Biochemist: The target is a lumazine-binding protein from Owenweeksia hongkongensis, possibly just one domain of it, and the binder is a 66-residue minibinder.

Target sequence: MKLRFLILTVFTIAISSSSFAQSKSRAYDNAAAIEEVIREAYINGVYNTGYMLSVTQGFSPDFTAIVFEDKDQSRLETIEDWIKKTEQNKASGNLPLKGEQEVSFSIVKLEISNNIANACVQFMVGGKVQHTDFIGLYKFSTGWKLVNMMYEEGQEEK

Starting binder: MSKMAEYIKALARELQELIESGISEEELLKILGAQRRFIREAGDEDDEEELEKVIREALKAHREAQ

Structure prediction before any mutation:
């Protein structure tokens, strides 16, 4: 309780409190940074708003999604493919998404090992889960970015 | 039209908004450098050429807003 307050207010004091406190702060910072990049690049940038700087700051340029379809078929989608769709939606006057069209997410599980991470994310439209994404992330010198994704198109729960 | 042409048009608009909001030159140069790296991997040669035009215009607009 008081230790969290002290950490927040005290850049000026000092040294280091301890490696233990700094180690916990770094772990929390990584999880928060991953959530923020998923929110701003993927959920908001690609879907809700179409703000392209958020997209290109949060996705690796060689990002690919593997999307599984019916009958054991799959396709690869690139970040260029997603950007094109987002720009088409903007040009058609469909963005920003609102109300029952608004996209949101929930992180069900997050595993971080040094500079790599996996996130299990529920993708929701109007508060209803449409699919679950397995997202790969890497921490570059410039920050965490999405580097791959896997999800299944299909029937959500009826 | 080049591979990333619609993206580069959107980028130009967003850069103008950042410049009007008072972004520092240091932050603008970081963004522009990241855009060069992104387009080098995701775009084609026409996209790289068009990006350089957008960068020159952004730097000019930033100087004029000083």
């Amino acid at each position: 309780m008081k230790l969290r307050f002290l950490i927040l207010t005290v850049f000026t004091i000092a040294i280091s409190s301890s490696s233990f406190a700094q180690s916990k702060s770094r772990a929390y910072d990584n999880a928060a940074a991953i959530e923020e990049v998923i929110r701003e690049a993927y959920i908001n940038g690609v879907y809700n708003t179409g703000y392209m700087l958020s997209v290109t700051q949060g996705f690796s340029p060689d990002f690919t999604a593997i999307v599984f379809e019916d009958k054991d078929q799959s396709r690869l989608e690139t970040i260029e493919d997603w950007i094109k769709k987002t720009e088409q939606n903007k040009a058609s006057g469909n963005l920003p998404l609102k109300g029952e069209q608004e996209v949101s997410f929930s992180i069900v599980k997050l595993e971080i090992s040094n500079n790599i991470a996996n996130a299990c994310v529920q993708f929701m439209v109007g508060g209803k889960v449409q699919h679950t994404d397995f997202i790969g992330l890497y921490k570059f010198s410039t920050g965490w970015k999405l580097v791959n994704m896997m999800y299944e198109e299909g029937q959500e729960e009826k | 039209m080049s591979k990333m042409a619609e993206y580069i048009k959107a980028l130009a608009r967003e850069l103008q908004e950042l410049i009007e909001s008072g972004i520092s030159e240091e932050e603008l140069l970081k963004i522009l450098g990241a855009q060069r790296r992104f387009i080098r991997e995701a775009g084609d040669e026409d996209d790289e050429e068009e990006l350089e035009k957008v960068i020159r215009e952004a730097l000019k607009a930033h100087r004029e807003a000083q």

What is the site like?

Structural biologist: It is largely helical. The target's Met52, Leu53, Thr56, Ile79 and Ile83 offer a mostly nonpolar surface, bordered by loop residues Tyr51 and Pro61 and by charged Asp62, Glu80, Glu87 and Lys90. The binder meets it with two helices and its N-terminal loop. Every structure and binding outcome here is predicted; nothing is measured.

Biochemist: The first round swaps the binder's Ala10→Tyr, in helix 1. What happens?

Structural biologist: Predicted affinity increases. Alanine only grazes the target's Met52, Glu87 and Lys90, whereas tyrosine rests against them, probably filling space that a methyl group leaves empty. The backbone of binder Tyr7 also gains a hydrogen bond to target Glu87. This becomes the current lead, and each round builds on whichever design holds that place.

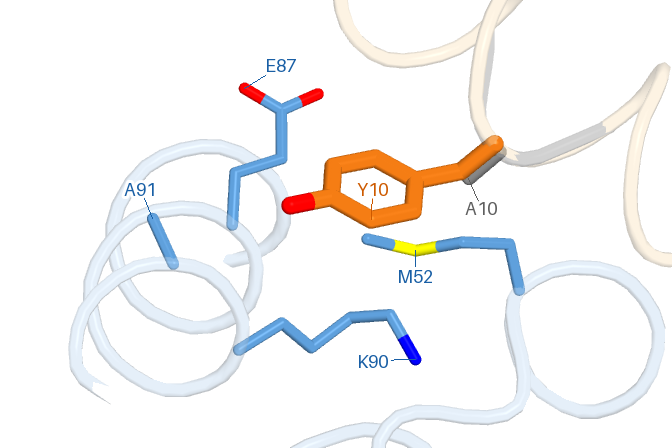
Ala10→Tyr beside target Met52, Glu87 and Lys90, with the old side chain gray, the new one orange and the target's residues blue. Dashes in these pictures mark polar contacts in a single prediction; the text counts only contacts that most of the models share.

Biochemist: What about Met1→Pro at the N-terminus, with Ala34→Gly and Phe38→Trp in helix 2?

Structural biologist: A predicted gain, and all three are carried forward. Positions 1 and 34 make no lasting target contact before or after. Tryptophan keeps phenylalanine's contacts with target Thr56, Pro61, Ile79 and Ile83, and adds hydrogen bonding to the backbone of Thr56 and Phe59. Its ring NH makes it a plausible contributor, though the swaps aren't separated.

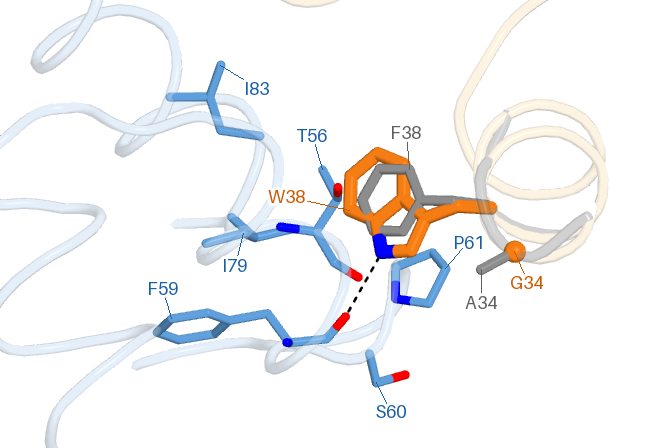
Phe38→Trp and Ala34→Gly, with the old binder laid onto the new pose, near target Thr56, Phe59, Pro61, Ile79 and Ile83.

Biochemist: And Tyr10→Arg?

Structural biologist: It ranks far worse, so tyrosine stays. Arginine forms a salt bridge with target Glu87 and touches Met52, but also brings its positive charge near Lys90. Repulsion and the loss of the flat ring may outweigh the new bridge.

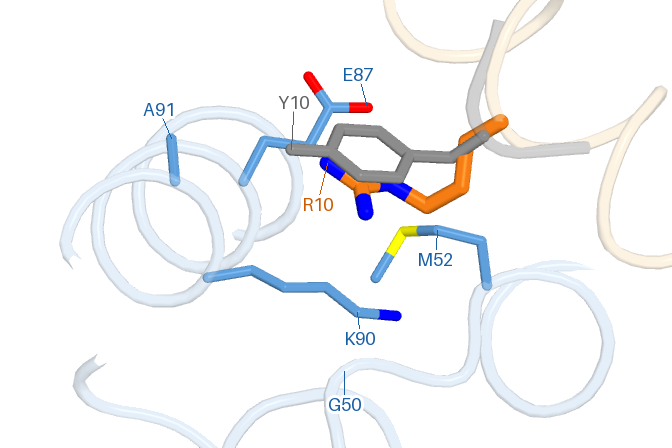
Tyr10→Arg with target Met52, Glu87 and Lys90.

Biochemist: How does Lys3→Gln in the loop fare, together with Glu14→Thr and Leu18→Val in helix 1?

Structural biologist: Predicted affinity decreases sharply, and the binder can't be placed reliably. In the current lead, Lys3 forms a salt bridge with target Glu80, Glu14 hydrogen-bonds to the backbone of Met52 and Leu53, and Leu18 just brushes Tyr51 and Leu53. Removing both charged side chains could be costly, but no single swap can be blamed.

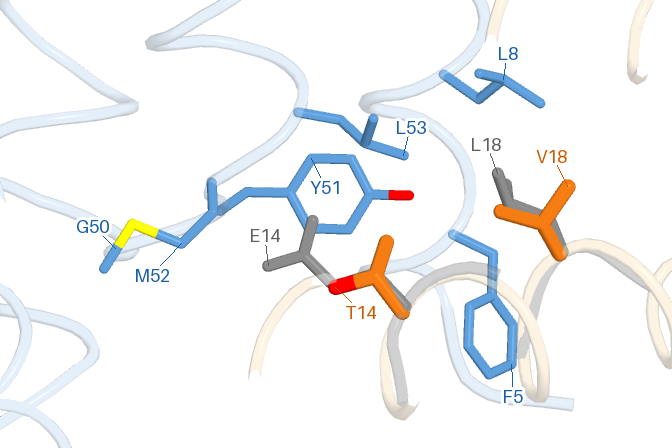
Glu14→Thr and Leu18→Val, laid onto the earlier design's pose, near target Tyr51, Met52 and Leu53.

Biochemist: What does Glu6→Pro do, early in helix 1?

Structural biologist: It scores below the current lead. Proline still lies against target Glu87, and binder Trp38 picks up Ser60, but Tyr7's backbone hydrogen bond to Glu87 disappears. The rigid ring may alter the start of the helix enough to break it.

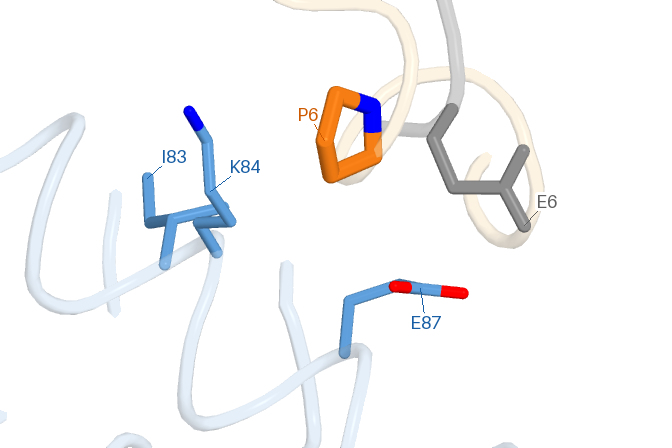
Glu6→Pro near target Ile83, Lys84 and Glu87.

Biochemist: And Glu14→Pro, further along that helix?

Structural biologist: A large predicted loss, with no dependable binding position. Proline cannot replace the glutamate's hydrogen bonds to the target backbone, and it may also kink the helix.

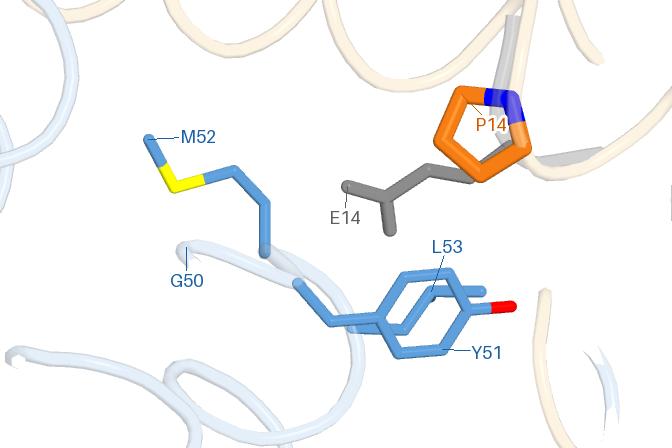
Glu14→Pro, laid onto the earlier design's pose, beside target Tyr51, Met52 and Leu53.

Biochemist: Next come Met4→Tyr in the loop, Ala5→Pro in helix 1 and Trp38→Phe.

Structural biologist: The ranking hardly moves, and the current lead stays. Tyr4 extends methionine's contact with target Glu80 to Ile83, while position 5 stays off the interface. Phe38 keeps the nonpolar contacts but gives up the backbone hydrogen bonds, and binder Lys3 loses some contact with Glu80. Gains and losses may cancel.

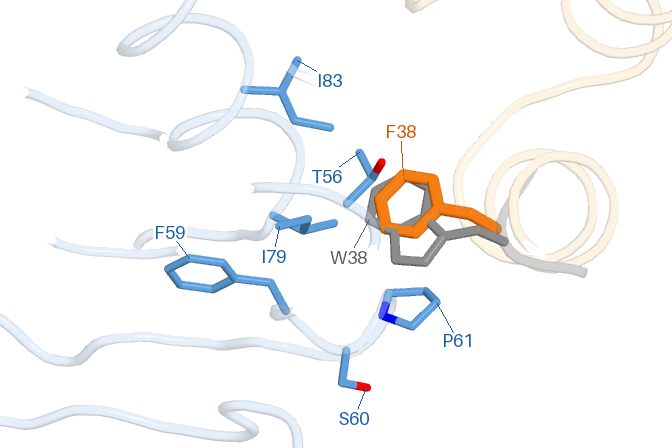
Trp38→Phe among target Thr56, Phe59, Pro61, Ile79 and Ile83.

Biochemist: What about Glu20→Arg, in helix 1?

Structural biologist: Predicted affinity is essentially unchanged, and the swap isn't kept. Neither side chain engages the target, which probably explains why reversing the charge matters so little.

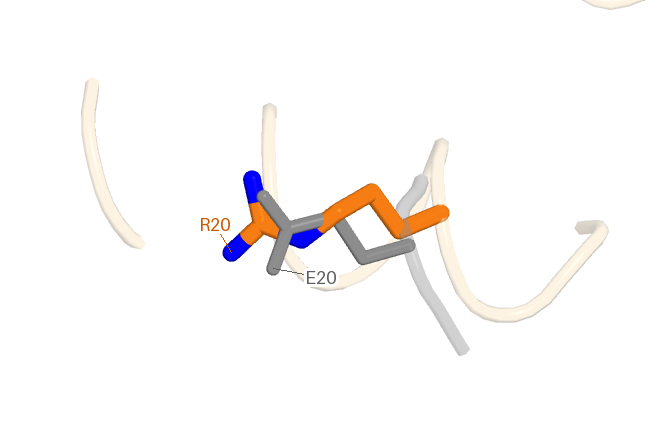
Glu20→Arg, with no target residue near enough to draw.

Biochemist: How about Glu14→Phe, with Ile31→Tyr and Gln35→Thr in helix 2?

Structural biologist: That scores far below the current lead, and its placement is uncertain. In the lead, Ile31 and Gln35 rest against target Leu53, and Gln35 hydrogen-bonds to Thr56. Tyrosine might crowd this spot, threonine might fall short, and phenylalanine cannot make Glu14's hydrogen bonds. Any of these could contribute.

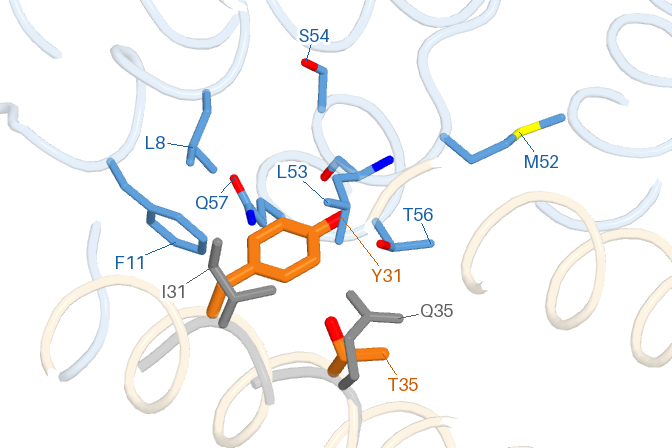
Ile31→Tyr and Gln35→Thr, laid onto the earlier design's pose, near target Leu53, Thr56 and Gln57.

Biochemist: And Met4→Arg?

Structural biologist: Predicted affinity decreases. Arginine forms a salt bridge with target Glu80, but binder Lys3 loses its own, and Trp38 loses its hydrogen bond to the Thr56 backbone. The arginine seems merely to take its neighbour's partner, while giving up methionine's packing.

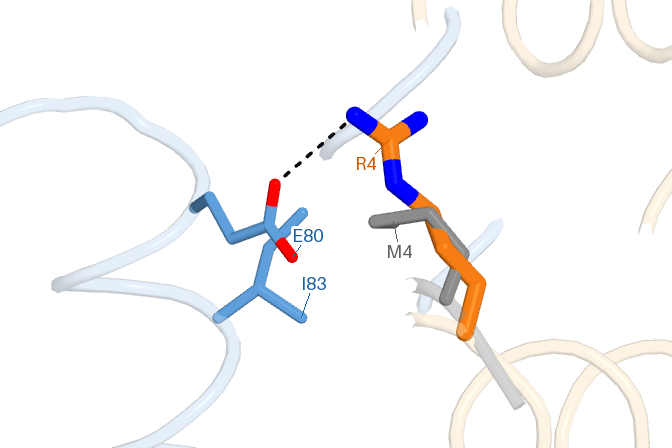
Met4→Arg near target Glu80 and Ile83.

Biochemist: What follows from Leu15→Phe, Glu17→Tyr and Leu18→Phe, all in helix 1?

Structural biologist: The variant ranks far worse, with no trustworthy bound arrangement. The original leucines only skim the target around Leu53, and Glu17 has no stable contact. The rings might crowd the interface edge or disturb the binder's fold, but the contacts don't settle it.

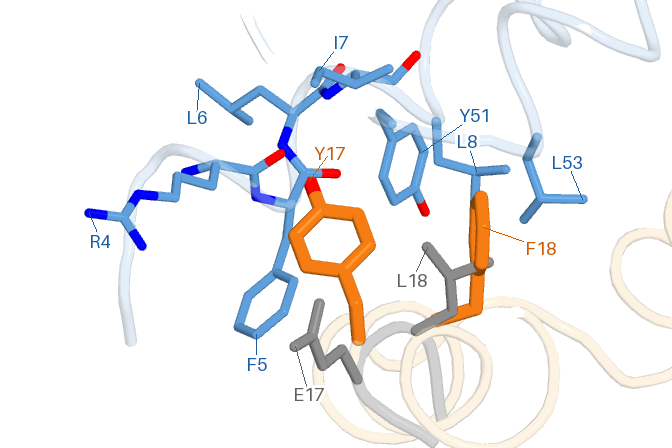
Leu18→Phe and Glu17→Tyr, laid onto the earlier design's pose, near target Phe5, Leu8, Tyr51 and Leu53.

Biochemist: What about Ala42→Ile, in helix 2?

Structural biologist: It brings a predicted loss. Alanine only grazes target Pro61, while isoleucine presses against Pro61 and Glu80, and the binder repositions. Tyr10 gains hydrogen bonds to the Met52 and Leu53 backbone, but binder Lys3 loses packing against Glu80, and Glu6 and Tyr7 lose their Glu87 contacts. The extra bulk may lever the binder out of its seat.

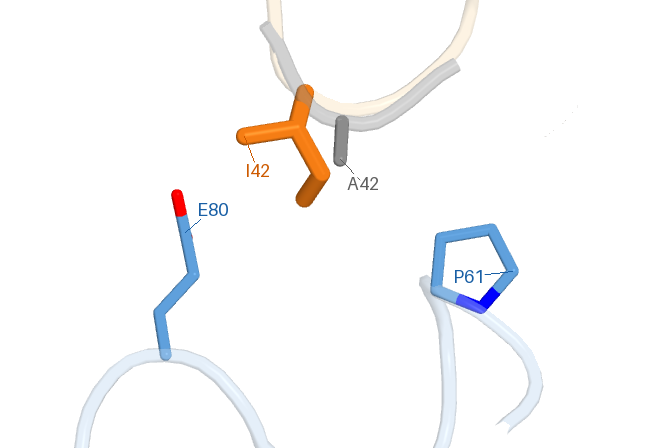
Ala42→Ile with target Pro61 and Glu80.

Biochemist: And Glu14→Asp?

Structural biologist: Predicted affinity decreases steeply. Aspartate still hydrogen-bonds to the backbone of target Met52 and Leu53 and touches Tyr51, though its packing moves from Met52 to Leu53. So small a change doesn't explain the size of the loss. Perhaps the shorter side chain, which also favors helices less, makes those bonds only under strain.

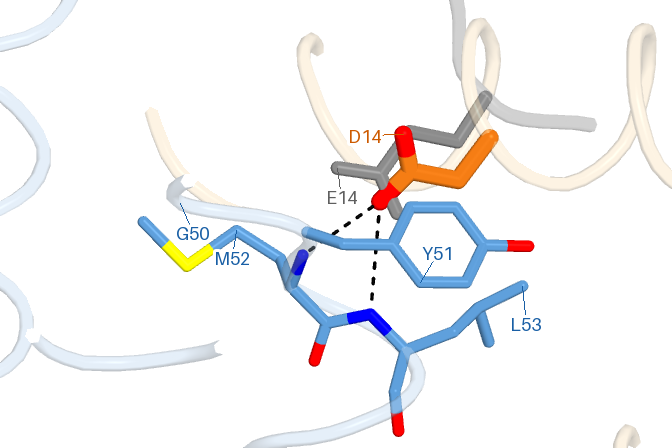
Glu14→Asp beside target Tyr51, Met52 and Leu53.

Biochemist: How do Glu17→Ser and Glu20→Gly fare with Arg37→Lys, in helix 2?

Structural biologist: Together they score below the current lead. Positions 17 and 20 stay clear of the target. Arg37 only brushes target Thr142, whereas lysine meets Phe140 and Lys145. The binder settles differently, gaining hydrogen bonds to Tyr51, Leu53 and Gln57 but losing Lys3's salt bridge and Glu6's contact with Glu87. Serine and glycine could also loosen helix 1, so the cause is unresolved.

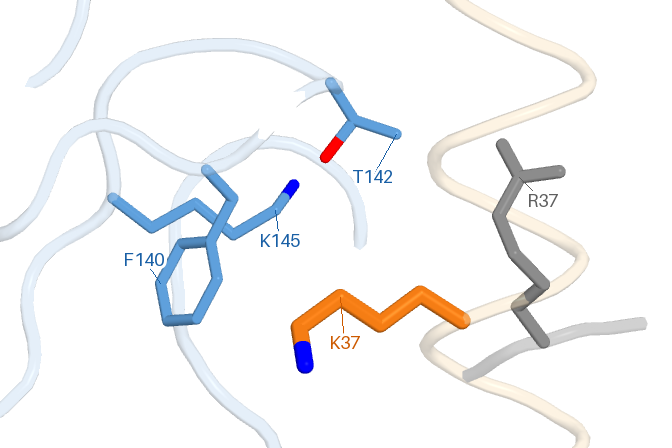
Arg37→Lys near target Phe140, Thr142 and Lys145.

Biochemist: What does Met4→Phe do?

Structural biologist: It ranks better and becomes the current lead. Both side chains lie against target Glu80, so the contacts don't explain the gain. A rigid ring may fit there more snugly than flexible methionine, without competing for Lys3's salt bridge as arginine seems to.

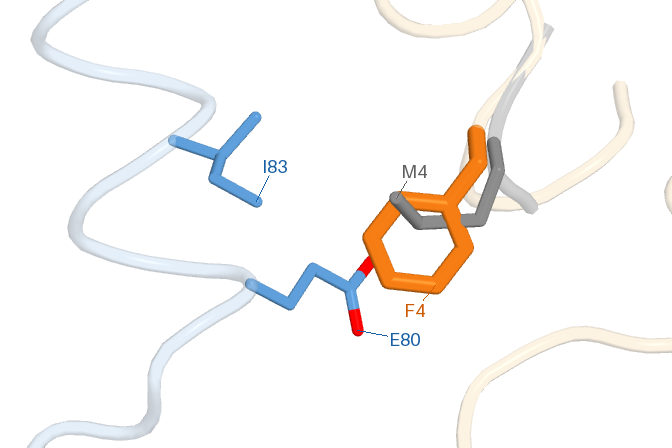
Met4→Phe near target Glu80 and Ile83.

Biochemist: And Lys3→Glu, Glu6→Lys and Ala42→Trp together?

Structural biologist: A large predicted loss, and the binder finds no convincing position. Glu3 would face target Glu80 with a repelling charge, and Trp42 adds bulk where even isoleucine displaces the binder. Lys6 might suit Glu87, but its own effect can't be read here.

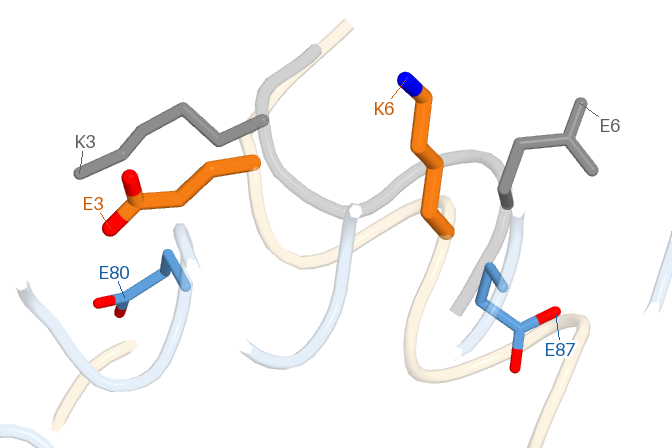
Lys3→Glu and Glu6→Lys with target Glu80 and Glu87.

Biochemist: What about Tyr7→Leu in helix 1, with Trp38→Phe and Glu41→Arg in helix 2?

Structural biologist: It scores about level with the current lead, which stays. Leu7 keeps the contacts with target Met52, Thr56 and Ile83 but loses tyrosine's hydrogen bond to Thr56, and Phe38 again lacks the backbone bonds. Arg41 turns an unfavorable charge pairing with target Asp62 into a salt bridge, which may compensate.

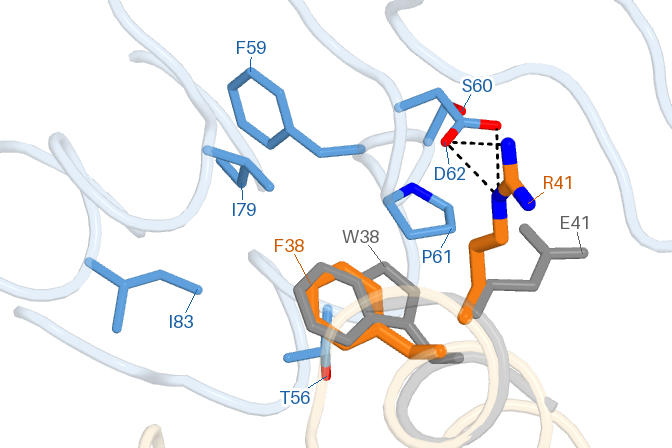
Trp38→Phe and Glu41→Arg near target Thr56, Phe59, Pro61 and Asp62.

Biochemist: And Glu14→Leu?

Structural biologist: It ranks far worse, and the modelled complex becomes unreliable. Leucine suits a helix and is similar in size, so the likely problem is that it cannot hydrogen-bond to the Met52 and Leu53 backbone.

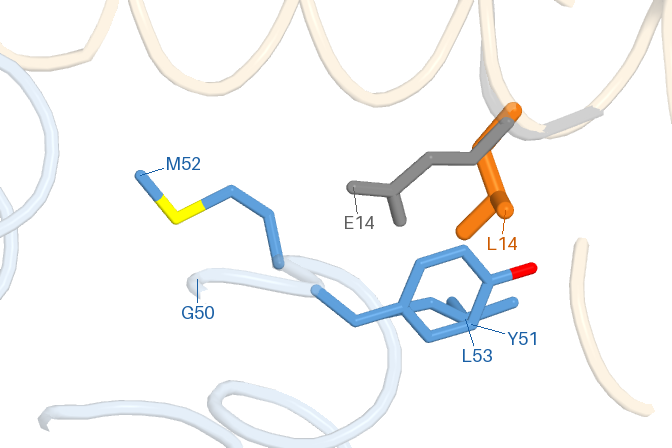
Glu14→Leu, laid onto the earlier design's pose, beside target Tyr51, Met52 and Leu53.

Biochemist: How does Tyr7→Trp fare?

Structural biologist: Predicted affinity decreases greatly. Tryptophan still touches target Met52, Thr56 and Ile83, but the hydrogen bonds to Thr56 and Glu87 go. Binder Lys3 loses its backbone bond to Lys84 and Glu6 leaves Glu87, although Glu14 gains a salt bridge with Lys90. Since leucine is tolerated alongside other swaps, excess bulk seems likelier than the missing hydroxyl.

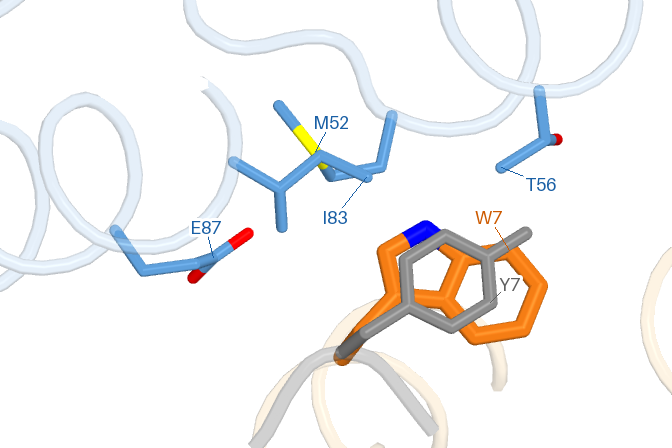
Tyr7→Trp among target Met52, Thr56, Ile83 and Glu87.

Biochemist: Which design comes out best overall?

Structural biologist: The one carrying Met1→Pro, Met4→Phe, Ala10→Tyr, Ala34→Gly and Phe38→Trp. It ranks far better than the start, and its interface is confidently predicted.

Final binder: PSKFAEYIKYLARELQELIESGISEEELLKILGGQRRWIREAGDEDDEEELEKVIREALKAHREAQ

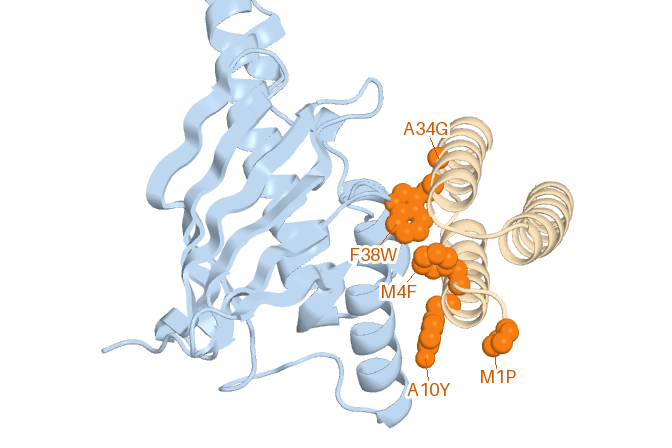
The whole final complex, with the target pale blue, the binder pale orange and the side chains that differ from the start as orange spheres.

Biochemist: So what does this target want from a binder?

Structural biologist: The predictions favor glutamate at binder position 14, reaching the backbone of target Met52 and Leu53; even aspartate is a poor substitute. They favor aromatic rings at 4, against Glu80, at 10, against Met52, Glu87 and Lys90, and at 38, over Thr56, Pro61, Ile79 and Ile83. Tryptophan adds hydrogen bonds at 38, though its advantage is never isolated. Position 7 suits tyrosine, or possibly leucine. The best design also keeps Lys3 paired with target Glu80, Leu11 and Ile31 against Leu53, and Gln35 bonded to Thr56.

The predictions disfavor extra bulk at binder positions 7 and 42, proline at 6, and arginine at 4 or 10, where a new salt bridge doesn't make up for the side chain it replaces.